# Shaping a minibinder against a Pseudomonas YdhG-like protein

The target, a YdhG-like domain-containing protein from Pseudomonas, or possibly one domain of it: MITDARDAAKYVEYYSSIESPQVREAFCMLVGAISATKNYDCSPWTLGGLERSIGIFSASDGSCPFSFVSNHNWLLFYFRLPSFKTEHHSLKALSVEFGEVNEKPDGERTIKLRSVDDVRRLLRIINIF

The starting design, an 81-residue minibinder: MSLEELARRPPTPKNFILLLLRGLEWVAKQGEEELVRRAYRRIREYARHPDPEIRRRARRLLEAFRERFPGYGLEEIDREA

The two are predicted to dock like this:
């Protein structure tokens, strides 16, 4: 959780790795949005050697429907497999809104977030509120 | 302080919290009542933070929320202590 003292240092580490000011703003706004809901929790999360990964965990069952990775010039946002159970229609809307959606071999999808406008579009597509 | 100014400062825990407060303000600008109320509660936690700049920024933001969203029950949240 973002208010967890053990996680604060990791959030700073991940934030500090971002070179683009616009992406730094997007990082904080995405984390701020998730912290404002009771349905999900953010936590720094290392998965399979990925650096700077943050999981977005369902508060109800502990699954991880979304995650993102901070890079120098974008956030790589994942629609993980648990999200497909209730989000099939939003995946179609995702392709319309973002245009370029990378499909992973296992069925996960990713988009790149480069600005607060990108985060705004994402938040309208997913039912995180 | 603008988001641009905050983003150019060193990425310390304090500066991250200041940027997070701006993020909560942006989320509330979407105007959904329950989200505004949840953001308000989160900001209240920072209004007690040991750093005086964080406290001051959080308190100013709480005041702005009350002015902008007078019908959203924010006074009730203040009384919950």
């Amino acid at each position: 959780m973002i208010t967890d003292a053990r996680d604060a240092a990791k959030y700073v580490e991940y934030y500090s790795s971002i070179e683009s000011p616009q992406v730094r703003e997007a990082f904080c706004m995405l984390v701020g949005a998730i912290s404002a809901t009771k349905n999900y929790d953010c936590s720094p999360w290392t998965l399979g050697g990925l650096e700077r990964s943050i999981g977005i965990f369902s508060a109800s069952d502990g699954s991880c429907p979304f995650s993102f990775v901070s890079n120098h010039n974008w956030l790589l946002f994942y629609f993980r497999l648990p999200s497909f159970k209730t989000e099939h229609h939003s995946l179609k809307a995702l392709s319309v809104e973002f245009g370029e959606v990378n499909e992973k071999p296992d069925g996960e999808r990713t988009i790149k977030l480069r600005s607060v406008d990108d985060v705004r579009r994402l938040l309208r597509i997913i039912n995180i509120f | 302080m603008s988001l641009e100014e905050l983003a150019r400062r060193p990425p310390t825990p304090k500066n991250f919290i200041l940027l997070l407060l701006r993020g909560l303000e942006w989320v509330a600008k979407q105007g959904e009542e329950e989200l505004v109320r949840r953001a308000y509660r989160r900001i209240r936690e920072y209004a007690r933070h040991p750093d005086p700049e964080i406290r001051r920024r959080a308190r100013r933001l709480l005041e702005a929320f009350r002015e902008r969203f007078p019908g959203y029950g924010l006074e009730e949240i203040d009384r919950e202590a």

The site is mostly helical. It offers nonpolar and aromatic target residues such as Val12, Tyr15, Phe27, Cys28, Met29 and Phe129, along with charged ones such as Arg24, Glu25 and Arg120. The binder meets it with its first three helices and the loop after helix 1. All structures and outcomes here are computed, and none is measured in an experiment.

## 1. L6M and P11M

Binder Leu6, in helix 1, grazes target Tyr15, while Pro11, in the following loop, rests on target Tyr15 and Ser16. Which way does predicted binding move with L6M and P11M?

Sharply downward from the starting design, which stays the best so far. No reliable pose emerges. Losing proline's rigidity may loosen the loop, but the two edits cannot be separated.

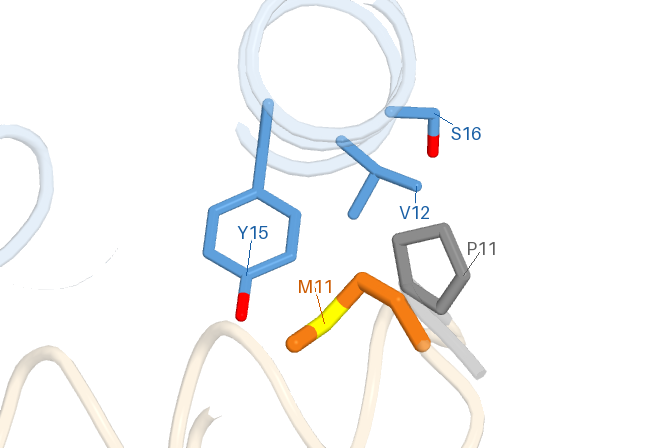
P11M near target Val12, Tyr15 and Ser16, with the old side chain gray, the new one orange and target residues blue. Dashes in these pictures mark polar contacts in a single prediction; the discussion ignores those that don't recur across predictions.

## 2. Q30E and R42K

Binder Gln30, in helix 2, brushes target Arg120. Arg42, in helix 3, hydrogen-bonds to the backbone of target Ser35. What is the call on Q30E with R42K: keep, cut or indifferent?

Keep; predicted binding improves, and both edits carry forward. Glu30 forms salt bridges with target Arg120 and Arg124 and lies against Met29, while Lys42 simply rests on Ser35. Binder Arg22 and Trp26 gain a salt bridge and a hydrogen bond, respectively, to target Glu25. An acid facing arginines plausibly helps, though neither edit is tested alone.

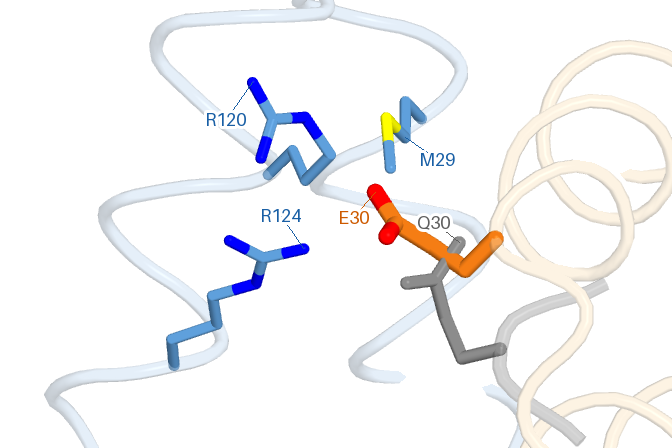
Q30E with target Met29, Arg120 and Arg124.

## 3. F16I

Binder Phe16, in helix 2, nestles among target Ile2, Ala8, Tyr11 and Val31. What does F16I do to the predicted interaction?

It loosens it greatly, leaving no trustworthy pose. Isoleucine is also hydrophobic, but its smaller, branched shape probably cannot fill the space the ring occupies.

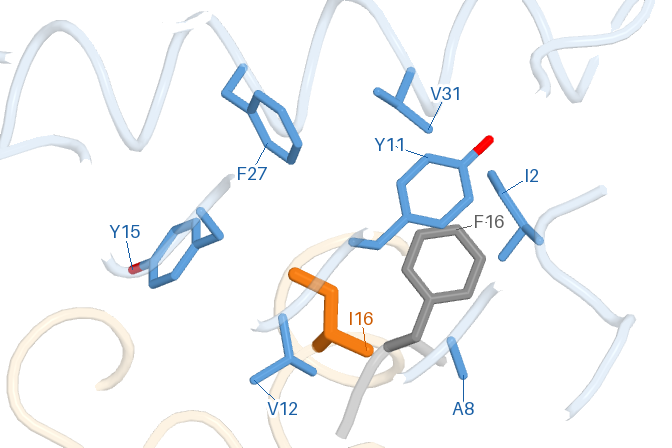
F16I among target Ile2, Ala8, Tyr11, Val12, Tyr15, Phe27 and Val31.

## 4. G23A

Binder Gly23, in helix 2, lightly touches target Cys28, Met29 and Gly32. Where does G23A take predicted binding?

Downward. Ala23 presses on target Met29, the pose shifts, and binder Leu3, Leu6 and Ala7 lose target Tyr15, although Pro11 picks it up. The helices may sit too close for even a methyl group.

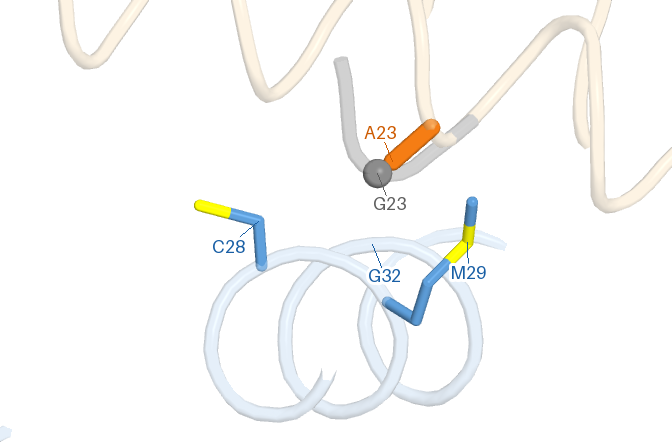
G23A facing target Cys28, Met29 and Gly32.

## 5. E25R

The binder's own Glu25, in helix 2, has no lasting contact with the target. Is E25R one to keep, cut or shrug at?

Keep; predicted binding improves, making this the best design so far. Arg25 has no lasting contact either, and binder Glu30 loses target Met29, so contacts do not explain the gain. The charge reversal might ease longer-range repulsion from the target's Glu25.

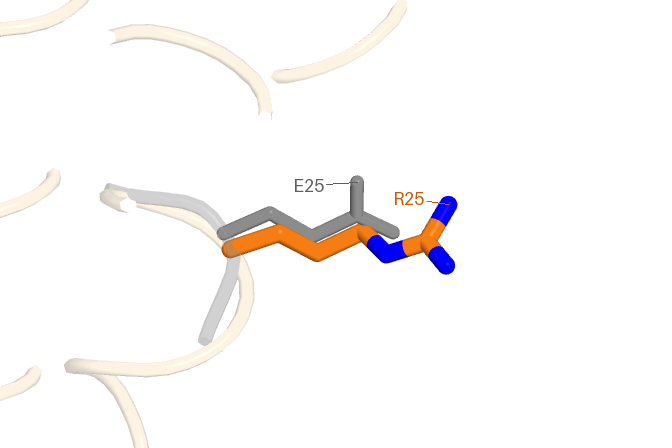
E25R, with no target residue near enough to draw.

## 6. G23A with Arg25 in place

In the updated binder, Gly23 skims target Cys28 and Met29. How does G23A affect the modelled interaction now?

It loosens it severely, and no dependable pose is found. Crowding between the helices is again the likely cause.

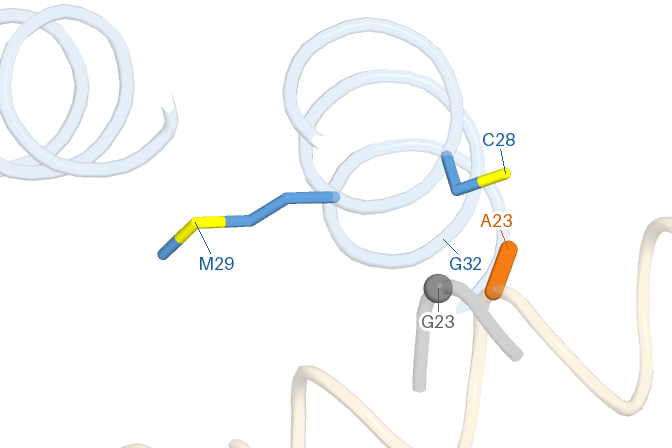
G23A beside target Cys28, Met29 and Gly32.

## 7. E4Q

Binder Glu4, in helix 1, forms a salt bridge with target Arg24. In which direction does E4Q move predicted binding?

Steeply downward. Neutral Gln4 loses the bridge and instead has a backbone hydrogen bond with target Glu25. Binder Leu3, Leu6 and Pro13 lose target Pro21, Tyr15 and Ala5, respectively. The charge may help hold helix 1 in position.

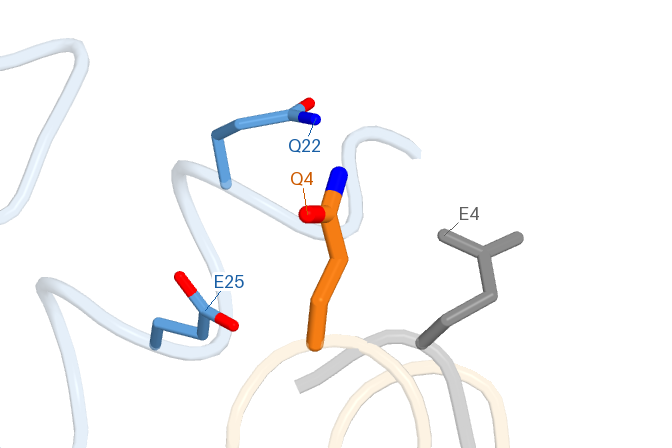
E4Q near target Gln22 and Glu25, with the old binder laid onto the new pose.

## 8. R22N

Binder Arg22, in helix 2, makes a salt bridge with target Glu25 and lies along Cys28. Keep, cut or indifferent for R22N?

Cut; predicted binding is much worse. Asn22 only brushes those residues, probably because it lacks both the charge for the bridge and the length for packing.

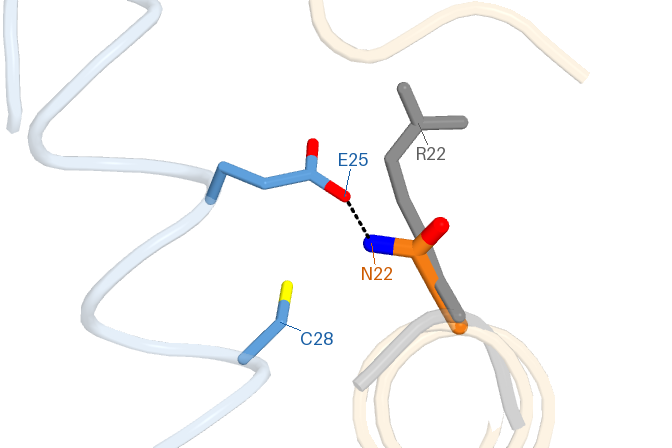
R22N with target Glu25 and Cys28.

## 9. G23A and R57K

Binder Gly23 sits lightly against target Cys28 and Met29, and Arg57, in helix 4, makes no steady target contact. What do G23A and R57K do to the computed interaction?

They loosen it greatly. Ala23 meets target Cys28, Lys57 still has no steady partner, and binder Leu3 and Leu6 lose packing contacts. G23A is the likelier cause, since it does comparable harm alone.

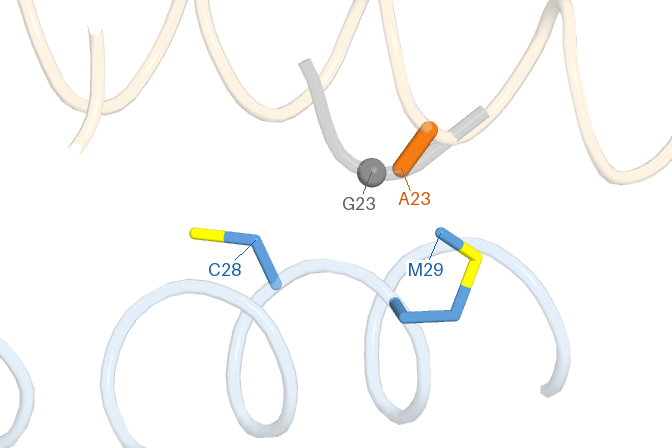
G23A against target Cys28 and Met29.

## 10. P11L

Binder Pro11 now lies on target Ala9, Val12 and Glu13. Which way does predicted binding go with P11L?

Far downward. Leu11 retains target Val12 and Glu13 but not Ala9. Binder Ala7 loses its backbone hydrogen bond to target Ser16, and Leu19 loses target Phe27. As with methionine, a more flexible loop may position the neighboring helices less well.

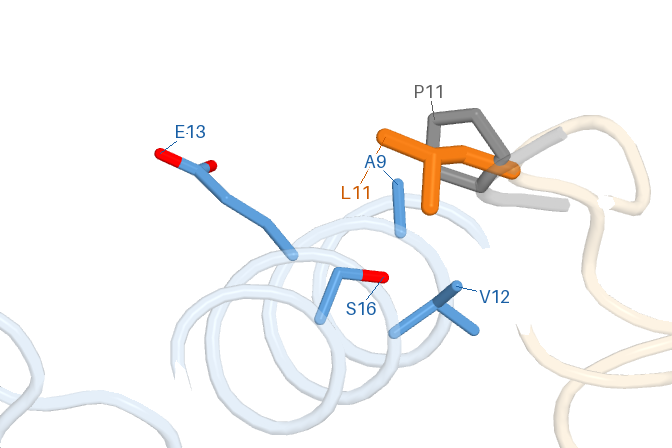
P11L with target Ala9, Val12, Glu13 and Ser16.

## 11. G23F

Binder Gly23 makes only glancing contact with target Cys28 and Met29. What is the verdict on G23F: keep, cut or indifferent?

Cut; predicted binding falls sharply, with no credible pose. A gap that seems too narrow for alanine is unlikely to admit a ring.

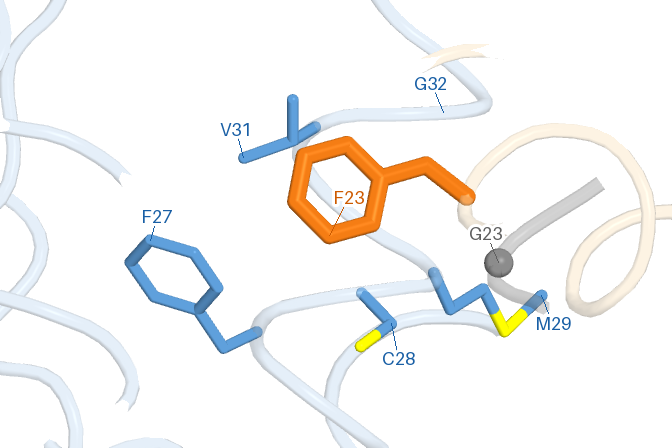
G23F amid target Phe27, Cys28, Met29, Val31 and Gly32.

## 12. G23A and L35I

Binder Gly23 grazes target Cys28 and Met29, while Leu35, in helix 3, leans on target Phe129. What happens to the predicted interaction with G23A and L35I?

It loosens drastically. Ala23 presses on target Cys28 and Met29, while Ile35 just skims Ala36, Ile128 and Phe129. The pose shifts, taking binder Leu3 and Leu6 off target Tyr15. G23A could account for the drop, so the effect of L35I stays uncertain.

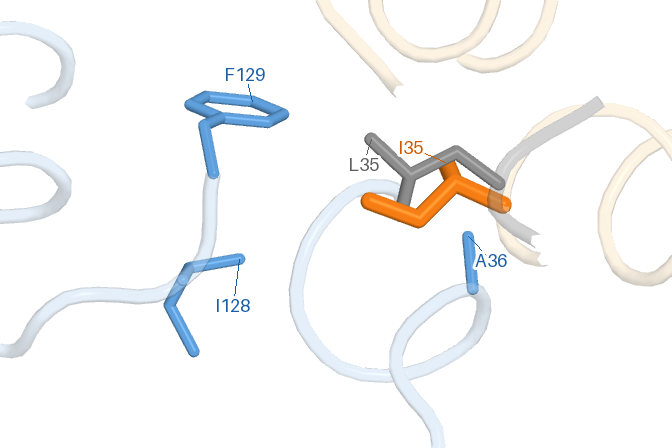
L35I near target Ala36, Ile128 and Phe129, with the old binder laid onto the new pose.

## 13. E45A

Binder Glu45, in helix 3, has no persistent target contact. In which direction does predicted binding move with E45A?

Upward, so the edit joins the best design so far. Ala45 makes no persistent contact either, leaving the gain unexplained at the interface. Alanine favors helices and may steady this one.

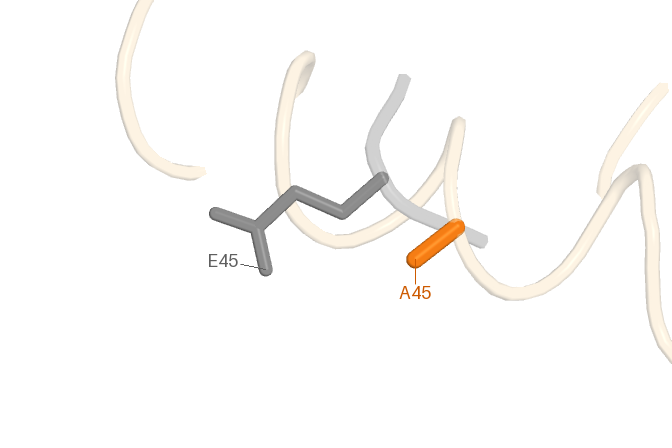
E45A, with no target residue close enough to show.

## 14. L3Y and R9W

Binder Leu3, in helix 1, rests on target Pro21, Arg24 and Glu25 and has a backbone hydrogen bond with Tyr15. Arg9, in the binder's loop, brushes target Val12 and Ser16. Keep, cut or indifferent for L3Y with R9W?

Cut; predicted binding worsens greatly. Tyr3 hydrogen-bonds to target Glu25 and retains Pro21, but loses Tyr15 and Arg24. Trp9 touches no more than arginine did. The ring at position 3 may displace helix 1, though neither edit is isolated.

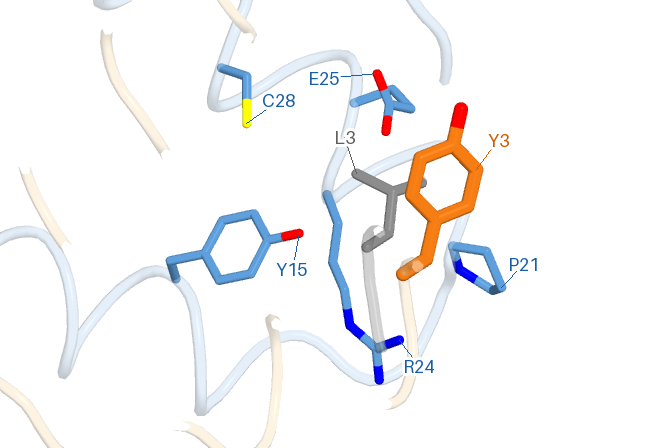
L3Y with target Tyr15, Pro21, Arg24, Glu25 and Cys28.

## 15. A7F

Binder Ala7, in helix 1, sits on target Tyr15 and has a backbone hydrogen bond with Ser16. What does A7F do to the modelled interaction?

It loosens it considerably. Phe7 reaches target Tyr15, Ser16 and Arg24, but the backbone hydrogen bonds of binder positions 3 and 7 disappear. The extra bulk probably props the helix out of place.

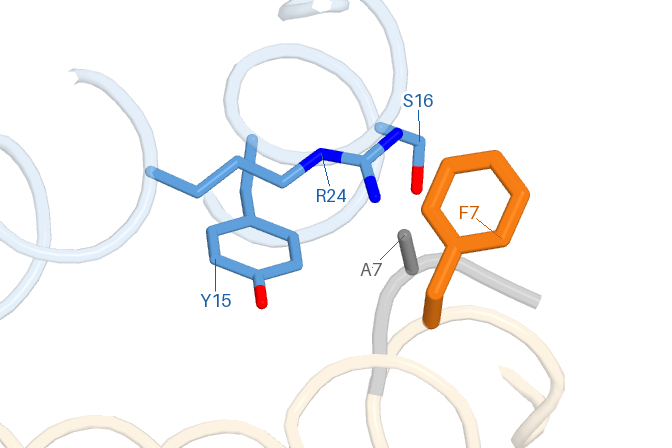
A7F against target Tyr15, Ser16 and Arg24.

## 16. R38N

Binder Arg38, in helix 3, hydrogen-bonds to the backbone of target Ala36 and lies against target Lys38. Where does predicted binding go with R38N?

Nowhere; it stays about flat, and the edit is not carried forward. Asn38 preserves both contacts, though binder Glu32 loses target Phe129. Hydrogen bonding seems to matter more here than charge.

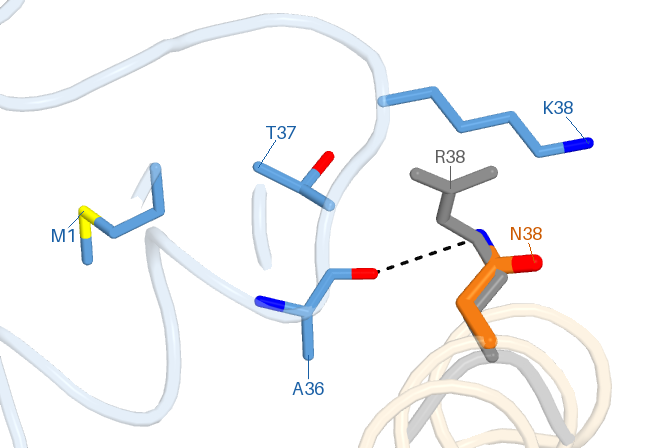
R38N with target Met1, Ala36, Thr37 and Lys38.

## 17. L3H

Binder Leu3 has its backbone bond with target Tyr15 and packs against Pro21, Arg24 and Glu25. What is the call on L3H: keep, cut or indifferent?

Cut; predicted binding is far weaker. His3 holds only target Glu25, through packing and a hydrogen bond. The pose shifts, and binder Leu6 and Ala7 leave target Tyr15. As with tyrosine, a polar contact apparently cannot replace leucine's fit.

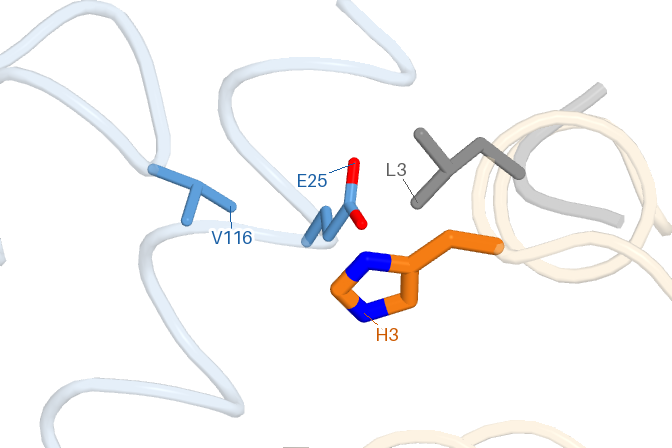
L3H near target Glu25 and Val116, with the old binder laid onto the new pose.

## What this target wants

The overall best design is the variant from trial 13, carrying E25R, Q30E, R42K and E45A. Its interface is confidently modelled, and its predicted binding is far better than the starting design's.

Its sequence: MSLEELARRPPTPKNFILLLLRGLRWVAKEGEEELVRRAYRKIRAYARHPDPEIRRRARRLLEAFRERFPGYGLEEIDREA

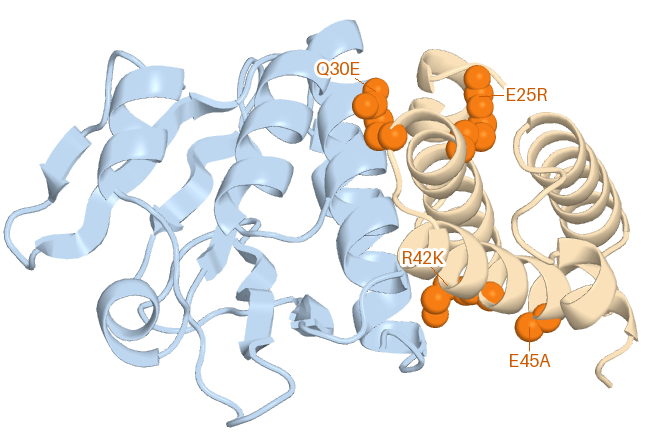
The final complex, with the target pale blue, the binder pale orange and side chains that differ from the start as orange spheres.

The predictions favor a snug nonpolar center. On the binder, that means aromatic Phe16 among target Ile2, Tyr11 and Val31, and Gly23 facing target Cys28 and Met29. Binder Leu19, Leu24 and Trp26 add packing, though no variant tests them. Around target Tyr15, the predictions prefer aliphatic Leu3 and small Ala7, followed by rigid Pro11.

They also favor complementary charges: binder Arg22 opposite target Glu25, an acid at position 4 near target Arg24, and probably Glu30 opposite target Arg120. Binder position 38 accepts arginine or asparagine as a hydrogen-bond donor. Arg25 and Ala45 help without steady target contact.

The predictions argue against any side chain at binder position 23, rings at 3 or 7, a smaller residue at 16, replacing Pro11, and removing the charge at 4 or 22.